User: What is the target, and where does the antibody sit?

Advisor: It is a laminin EGF-like domain-containing protein from Salmoninae, possibly just one domain of it. The antibody Fv sits on a patch of its loops. Every structure and outcome here is computed, with no affinity measurement behind it.

User: The target sequence is MLCLCMPGYAGPQCARCAPGFYGNPMVIGSTCQPCHCHDNTDPNMLFSDCDGLTGECHSCMHNTAGTHCEICAPGFHGDAVTAKNCTSKTKRPLI

The starting Fv is VH: EVQLVESGGGLVKPGGSLKLSCTASGFTFSDYKMSWVRQTPEKRLEWVAFIGSEGSLKYYPDTVKGRFTISRDNAENTLYLQMSSLKSEDTAIYYCARIGSGQMEYWGLGTTLTVSS VL: DIQMTQSPSSLSASLGGRVTITCKASQDIDDQLAWYQHKPGKGPRLLIHYASYLAPGIPSRFSGSGSGRDYSFSISNLEPEDVATYYCLQTQNGVSFGAGTKLELK

Predicted structure:
Amino acid sequence: MLCLCMPGYAGPQCARCAPGFYGNPMVIGSTCQPCHCHDNTDPNMLFSDCDGLTGECHSCMHNTAGTHCEICAPGFHGDAVTAKNCTSKTKRPLI
Amino acid sequence: EVQLVESGGGLVKPGGSLKLSCTASGFTFSDYKMSWVRQTPEKRLEWVAFIGSEGSLKYYPDTVKGRFTISRDNAENTLYLQMSSLKSEDTAIYYCARIGSGQMEYWGLGTTLTVSS
Amino acid sequence: DIQMTQSPSSLSASLGGRVTITCKASQDIDDQLAWYQHKPGKGPRLLIHYASYLAPGIPSRFSGSGSGRDYSFSISNLEPEDVATYYCLQTQNGVSFGAGTKLELK
């Protein structure tokens, strides 16, 4: 009986993560996890929005940054995850 | 076991509105991006809408943009499609699908919308 | 927009035979291609993802190959349950389906 890859795994011998997942199955303790980008990635990358090994999100949008698009980009402030309101600091008084 | 169950289809007059639902079970719904796809009477498959796992990223083809709104309630494990200004060309079987492994890997059985006078 | 040209639109084959269906993309899609089976009254069923990998629970008599713009899907040892319409789908940029191929038995 041929073994098929578990969900989220792909490639010969299931040695890498499928698109939309990240991790390195060749490393003990690493499993393939869904990409976690907080809805802040490029809509043209609907099905695979992070690096398959590192989980680094591609093309953070909405003035966000960070490995998971989880913080506001330099020059912006707010809450990238819950309020989703990263706006320019240039509209605020200097301290 | 992954299950997706669509409901809310029916017969609607042109210009009308209808809201479809898709109830999900057998997986952590809030971890997955979701999509709606329709099959026309001509047996073509057409993508209709996409929603990110948190419900804020939404994307539509031009054919439905401005008329259809995808949404989700992660606490109720439910995906929605609000349709308005319906046209005869919107007549189709509507499927919800879970996005995983870079593809729409699990689909429901569909719910039928007919737009007719 | 990426256009997918699927050929043929229909075909007939004998039990135990082999069929091949092709999809050509209007631009390189980097193996971001899937093959689906669709039967009336059921949801589409994922057969092949990432151009050549079997989905969970799919028999090895289904296969996919290709790269760049040109992709192929084959069924060997054709069985009665394989009567269906088959679609390719690209997800490299947006979402585009092929027009479908209706498979019938002789």

How are residues named?

Advisor: H: and L: mark the antibody's heavy and light chains, each numbered sequentially; target residues have no prefix. Each round is compared with the template, the best design so far.

User: What does H:F50L do? H:Phe50 rests against Leu46.

Advisor: It is predicted to be advantageous and enters the template. Leucine reaches both Leu46 and Phe47, while H:Lys33 and H:Leu57 gain packing. The smaller side chain probably lets this hydrophobic patch settle closer.

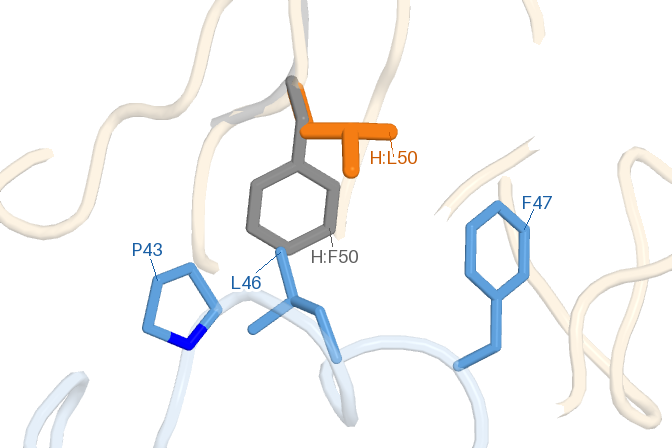
H:F50L near Pro43, Leu46 and Phe47, with the old side chain gray, the new one orange and the target blue. Here and below, any dashes link polar atoms that lie close in one sampled model; the text goes by what most predictions agree on, which may be fewer bonds.

User: And H:L57N? H:Leu57 touches Asp39, Pro43 and Leu46, and its backbone hydrogen-bonds to Asp39.

Advisor: This design is predicted to bind far more weakly. No reliable pose emerges, so the cause is unclear.

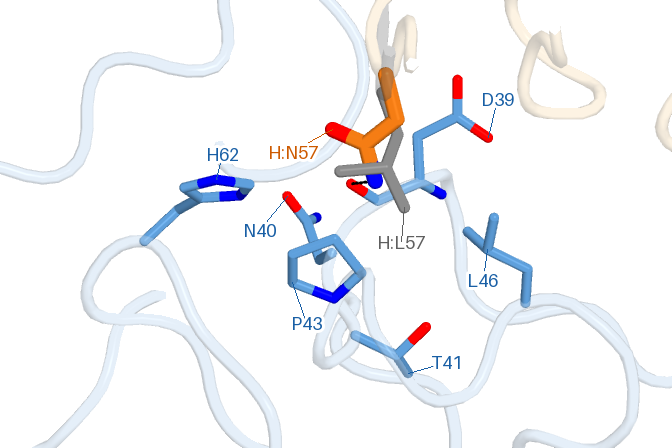
H:L57N near Asp39, Pro43 and Leu46.

User: H:Ser53 also bonds to Asp39 through its backbone. What about H:S53E?

Advisor: The replacement is predicted to be damaging. The pose is too uncertain to explain why.

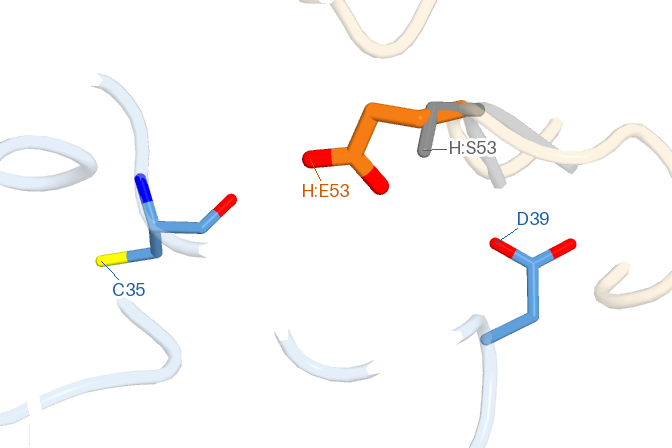
H:S53E near Cys35 and Asp39.

User: Suppose H:G52K comes with H:L57M? H:Gly52 grazes Asp39, and H:Leu57 contacts Asp39, Pro43 and Leu46.

Advisor: Much weaker binding is predicted, without a dependable pose. Lysine may not fit the glycine's space, but neither replacement is tested alone.

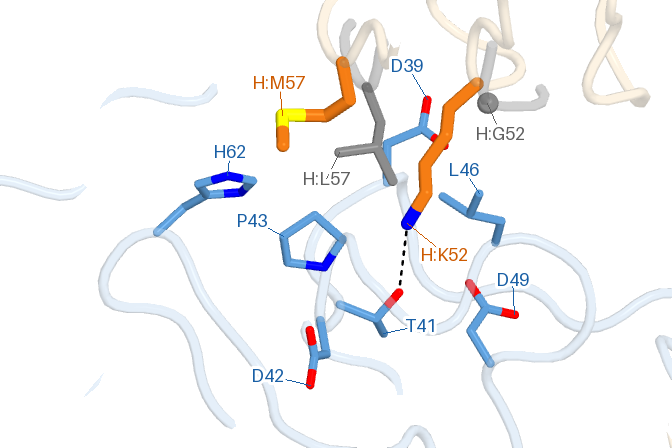
H:G52K and H:L57M near Asp39, Pro43 and Leu46.

User: How about H:Y59I with L:Y53N? H:Tyr59 touches Pro43 and hydrogen-bonds to Asn44; L:Tyr53 lies against Gly11.

Advisor: The pair is predicted to be tolerated, about level with the template, which stays. Isoleucine meets Pro43 and Leu46, and asparagine meets Ala10. The new packing may offset lost hydrogen bonds to Asn44.

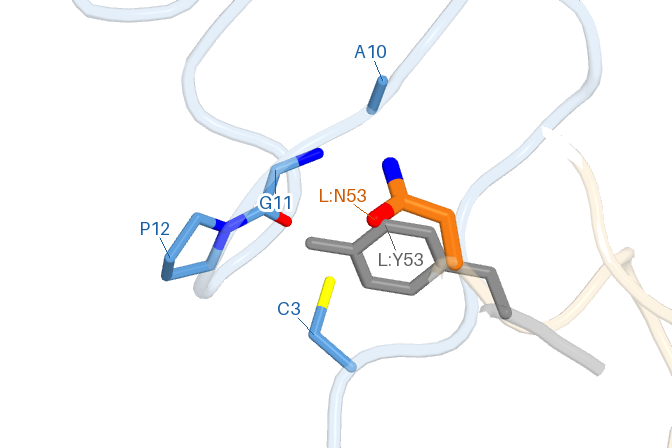
L:Y53N near Ala10 and Gly11.

User: What if H:L57N accompanies L:Y53N? The leucine covers Asp39, Pro43 and Leu46, the tyrosine Gly11.

Advisor: Together they are predicted to bind more tightly, and both join the template. H:Asn57 keeps the backbone bond to Asp39 and adds hydrogen bonds to His62 and the backbones of Asp39 and Thr41. L:Asn53 bonds to the Gly11 backbone. Small amides seem suited to these exposed loop backbones, though H:L57N alone is predicted to be very damaging, so context matters.

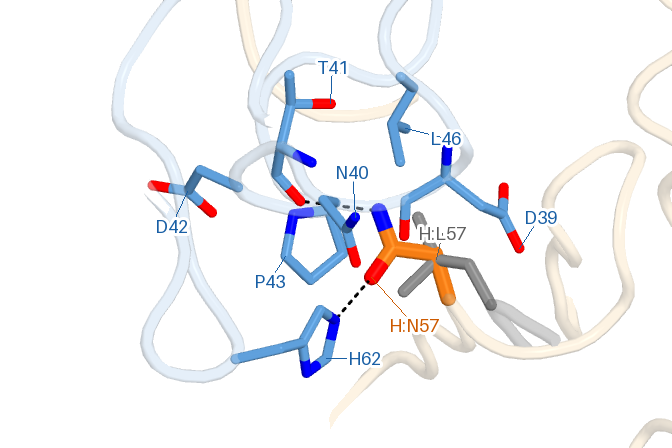
H:L57N near Asp39, Thr41 and His62.

User: Take H:S56D, L:N53S and L:V95T. H:Ser56 bonds to Asp39 and touches Lys84, L:Asn53 bonds to Gly11, and L:Val95 contacts Phe47.

Advisor: This round is predicted to be severely damaging, and gives no trustworthy pose. An acid beside Asp39 or a hydroxyl against Phe47 could each contribute.

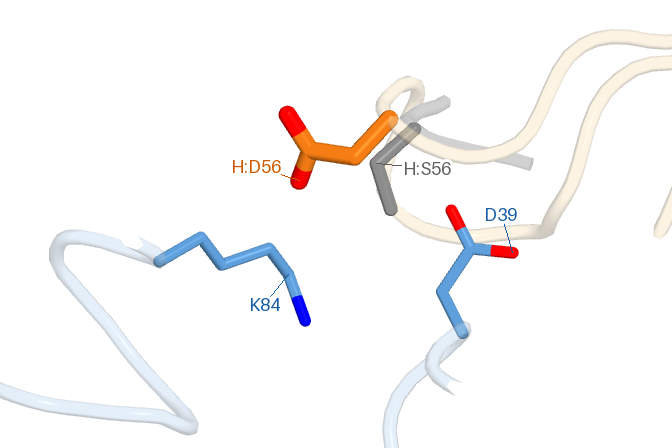
H:S56D near Asp39 and Lys84.

User: And H:S53N, H:S101R and L:Q32T? H:Ser53 bonds to Asp39, H:Ser101 brushes Gly8, Ala18, Pro19 and Phe21, and L:Gln32 rests on Pro19.

Advisor: Predicted binding is far weaker. All three new residues only skim the target, and H:Ser56 and H:Asn57 lose hydrogen bonds. A loosened hold around Asp39 is a plausible cause.

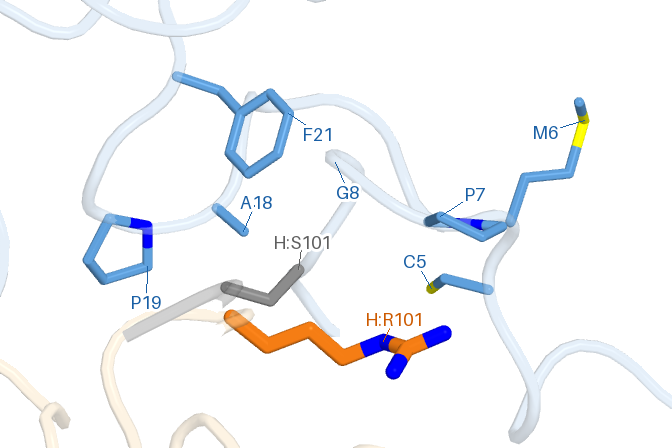
H:S101R near Cys5, Met6, Pro7, Ala18 and Pro19.

User: What of H:Y59I, L:S52M and L:L54I? H:Tyr59 touches Pro43 and Leu46 and bonds to Asn44, L:Ser52 grazes Cys3 and Pro12, and L:Leu54 bonds to Cys3, backbone to backbone.

Advisor: The trio is predicted to be advantageous and is carried forward. H:Ile59 keeps the packing without the hydrogen bond. L:Met52 spreads over Met1, Cys3, Gly11 and Pro12, and L:Ile54 adds packing on Cys3. Burying more of the target's N-terminal surface probably helps, though the credit is shared.

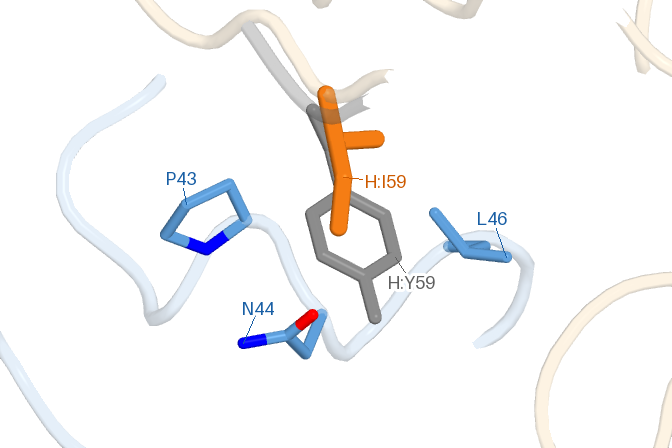
H:Y59I near Pro43, Asn44 and Leu46.

User: What about H:S53E with H:I59L? The serine's backbone bonds to Asp39; the isoleucine touches Pro43, Asn44 and Leu46.

Advisor: Tighter binding is predicted, making this the template. H:Leu59 gives up Leu46, which H:Asn57 picks up, and L:Tyr50 gains Pro19. H:Glu53 keeps the backbone bond but sits near the like charges of Asp39 and Asp49. Repacking may outweigh that repulsion, but the contacts do not settle it.

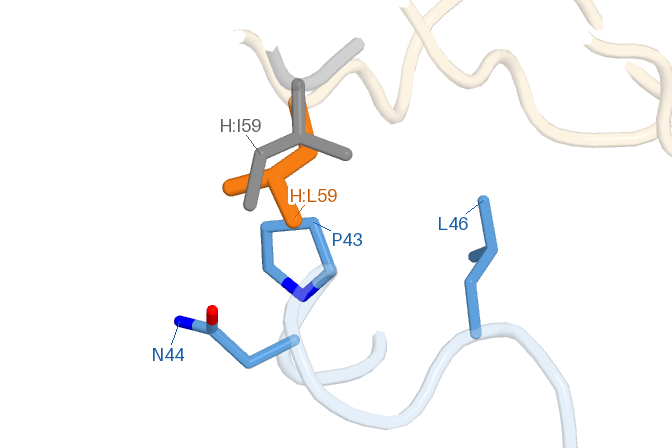
H:I59L near Pro43, Asn44 and Leu46.

User: L:Gln32 leans on Pro19. How does L:Q32R fare?

Advisor: It is predicted to be tolerated, with no real change, and is not kept. Arginine still touches Pro19, and its closeness to the positive Arg16 apparently costs little.

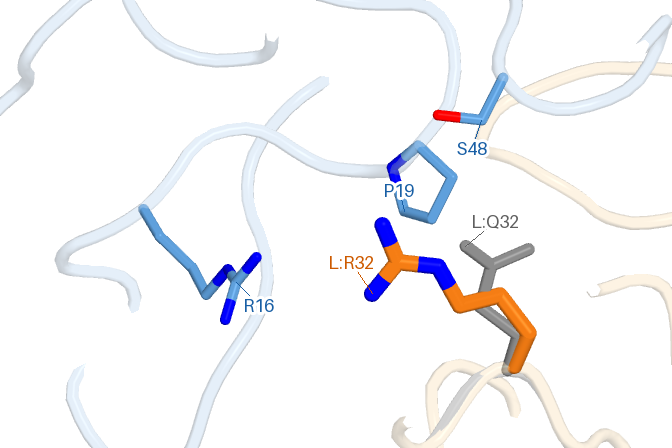
L:Q32R near Arg16, Pro19 and Ser48.

User: Consider H:S56T, H:G102V and L:I54L. H:Ser56 contacts Asp39 and Lys84, H:Gly102 bonds to the Pro19 backbone, and L:Ile54 packs against and bonds to Cys3.

Advisor: These are predicted to be highly damaging. Threonine preserves the serine's contacts, but valine loses Pro19, leucine keeps only the bond to Cys3, and packing on Phe47 thins. The turn at H:Gly102 may need glycine's flexibility.

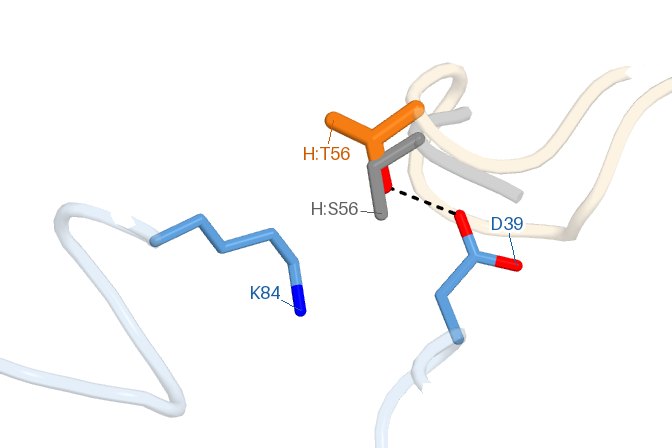
H:S56T near Asp39 and Lys84.

User: And H:K33R, L:Y50K and L:A55G? H:Lys33 touches Leu46 and forms a salt bridge with Asp49. L:Tyr50 covers Ala10, Gly11 and Pro19 and bonds to Arg16, while L:Ala55 brushes Leu4.

Advisor: The design is predicted to bind much more weakly. Arginine retains the bridge and adds bonds to the Cys35 and Leu46 backbones, and glycine still brushes Leu4. L:Lys50, however, only grazes Pro19, so losing the broad aromatic face is the likeliest cause.

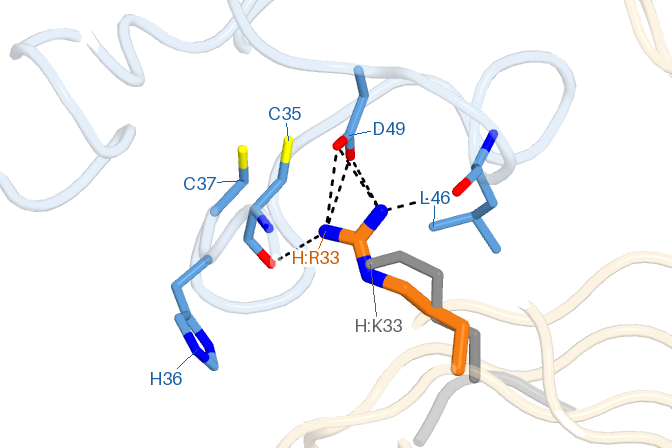
H:K33R near Cys35, Leu46 and Asp49.

User: What does H:K33Y do alone, given the lysine's contacts with Leu46 and Asp49?

Advisor: It is predicted to be strongly damaging. Tyrosine touches Leu46 but cannot form the salt bridge, and H:Glu53 loses its bond to Asp39. This acidic region appears to need a positive partner.

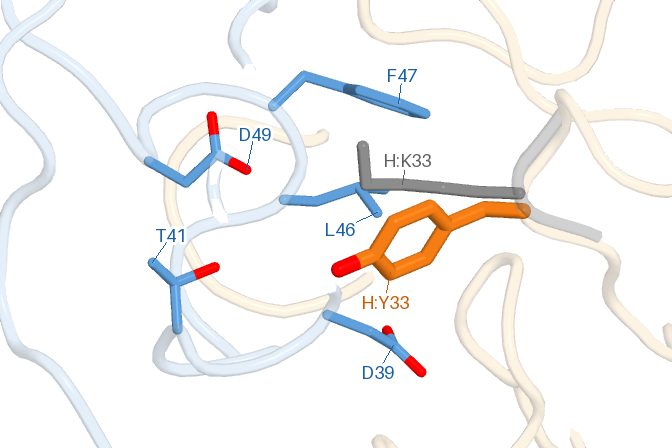
H:K33Y near Asp39, Leu46 and Asp49.

User: How about H:N57Q, H:G102D and L:Y50N? H:Asn57 bonds to Asp39, Thr41 and His62, H:Gly102 to Pro19, and L:Tyr50 spans Ala10, Gly11, Arg16 and Pro19.

Advisor: Far weaker binding is predicted. The pose shifts: glutamine keeps Asp39 and Thr41 but loses His62 and Leu46, aspartate merely brushes Ala18, and L:Asn50 makes no lasting contact. Releasing the Pro19 region probably matters most.

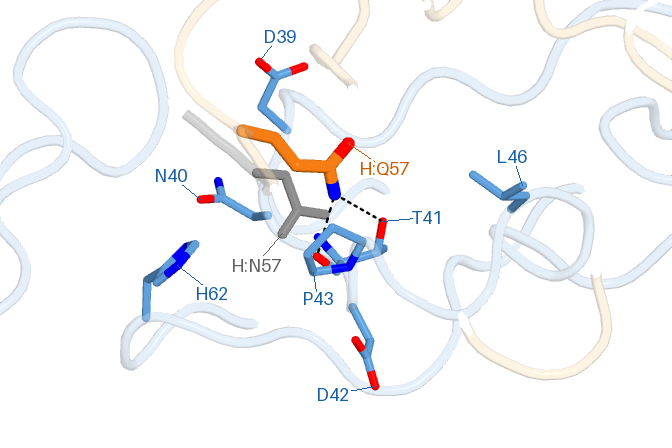
H:N57Q near Asp39, Thr41 and His62.

User: And H:S56D by itself? The serine bonds to Asp39 through both backbone and side chain, and touches Lys84.

Advisor: This replacement is predicted to be damaging. The backbone bond and Lys84 contact remain, but the hydroxyl's bond gives way to an acid facing Asp39, likely repelling it.

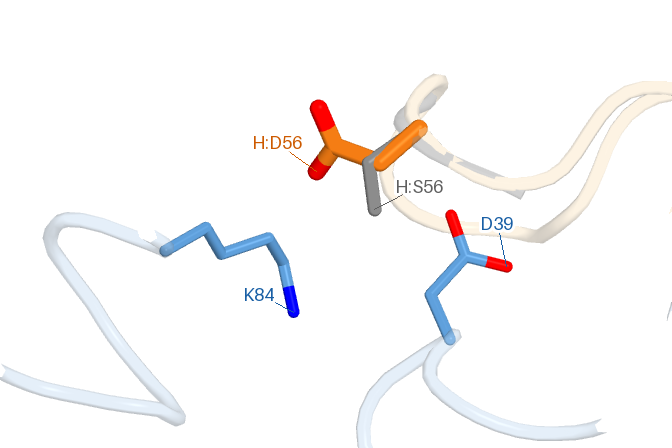
H:S56D near Asp39 and Lys84.

User: What about H:I99M with L:I54L? H:Ile99 touches Phe47, and L:Ile54 holds Cys3.

Advisor: The pair is predicted to bind more weakly. Both keep their contacts, yet H:Leu50 and H:Met104 lose Phe47, and H:Asn57 loses Leu46. The hydrophobic cluster seems sensitive to shape, although either replacement could be responsible.

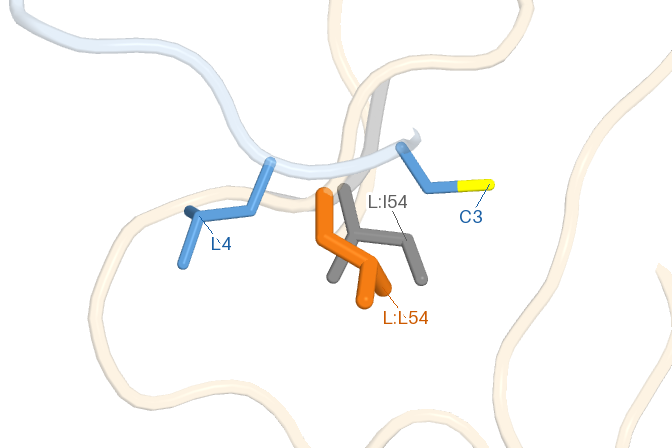
L:I54L near Cys3 and Leu4.

User: Which design is best overall?

Advisor: The template from round ten, predicted to bind far more tightly than the start, with a confidently modelled interface. It carries H:F50L, H:S53E, H:L57N, H:Y59L, L:S52M, L:Y53N and L:L54I.

Its sequence is VH: EVQLVESGGGLVKPGGSLKLSCTASGFTFSDYKMSWVRQTPEKRLEWVALIGEEGSNKLYPDTVKGRFTISRDNAENTLYLQMSSLKSEDTAIYYCARIGSGQMEYWGLGTTLTVSS VL: DIQMTQSPSSLSASLGGRVTITCKASQDIDDQLAWYQHKPGKGPRLLIHYAMNIAPGIPSRFSGSGSGRDYSFSISNLEPEDVATYYCLQTQNGVSFGAGTKLELK

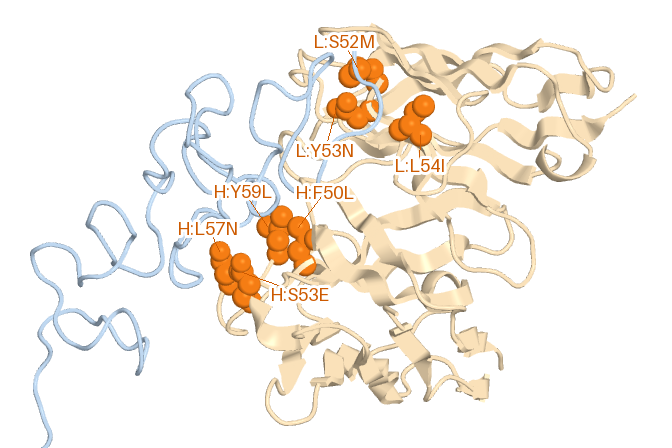
The whole final complex, with the target pale blue, the binder pale orange and side chains differing from the start as orange spheres.

User: So what does this target want?

Advisor: The predictions favor a snug nonpolar cluster around Leu46 and Phe47, built from H:Leu50, H:Ile99, H:Met104 and L:Val95, with H:Leu59 on Pro43. Asp39 takes backbone bonds from H:Glu53 through H:Asn57 and a hydroxyl from H:Ser56. Asp49 wants a positive charge such as H:Lys33, and Lys84 pairs with H:Glu54.

Around Pro19, the favored designs keep aromatic L:Tyr50 and flexible H:Gly102, while nonpolar L:Met52 and L:Ile54 cover Cys3. Asparagines at H:57 and L:53 supply hydrogen bonds, with a predicted gain seen only together.

The predictions argue against an acid at H:56 or an uncharged ring at H:33 and, less firmly because other replacements come along, against bulk at H:52 or H:102 and loss of the ring at L:50.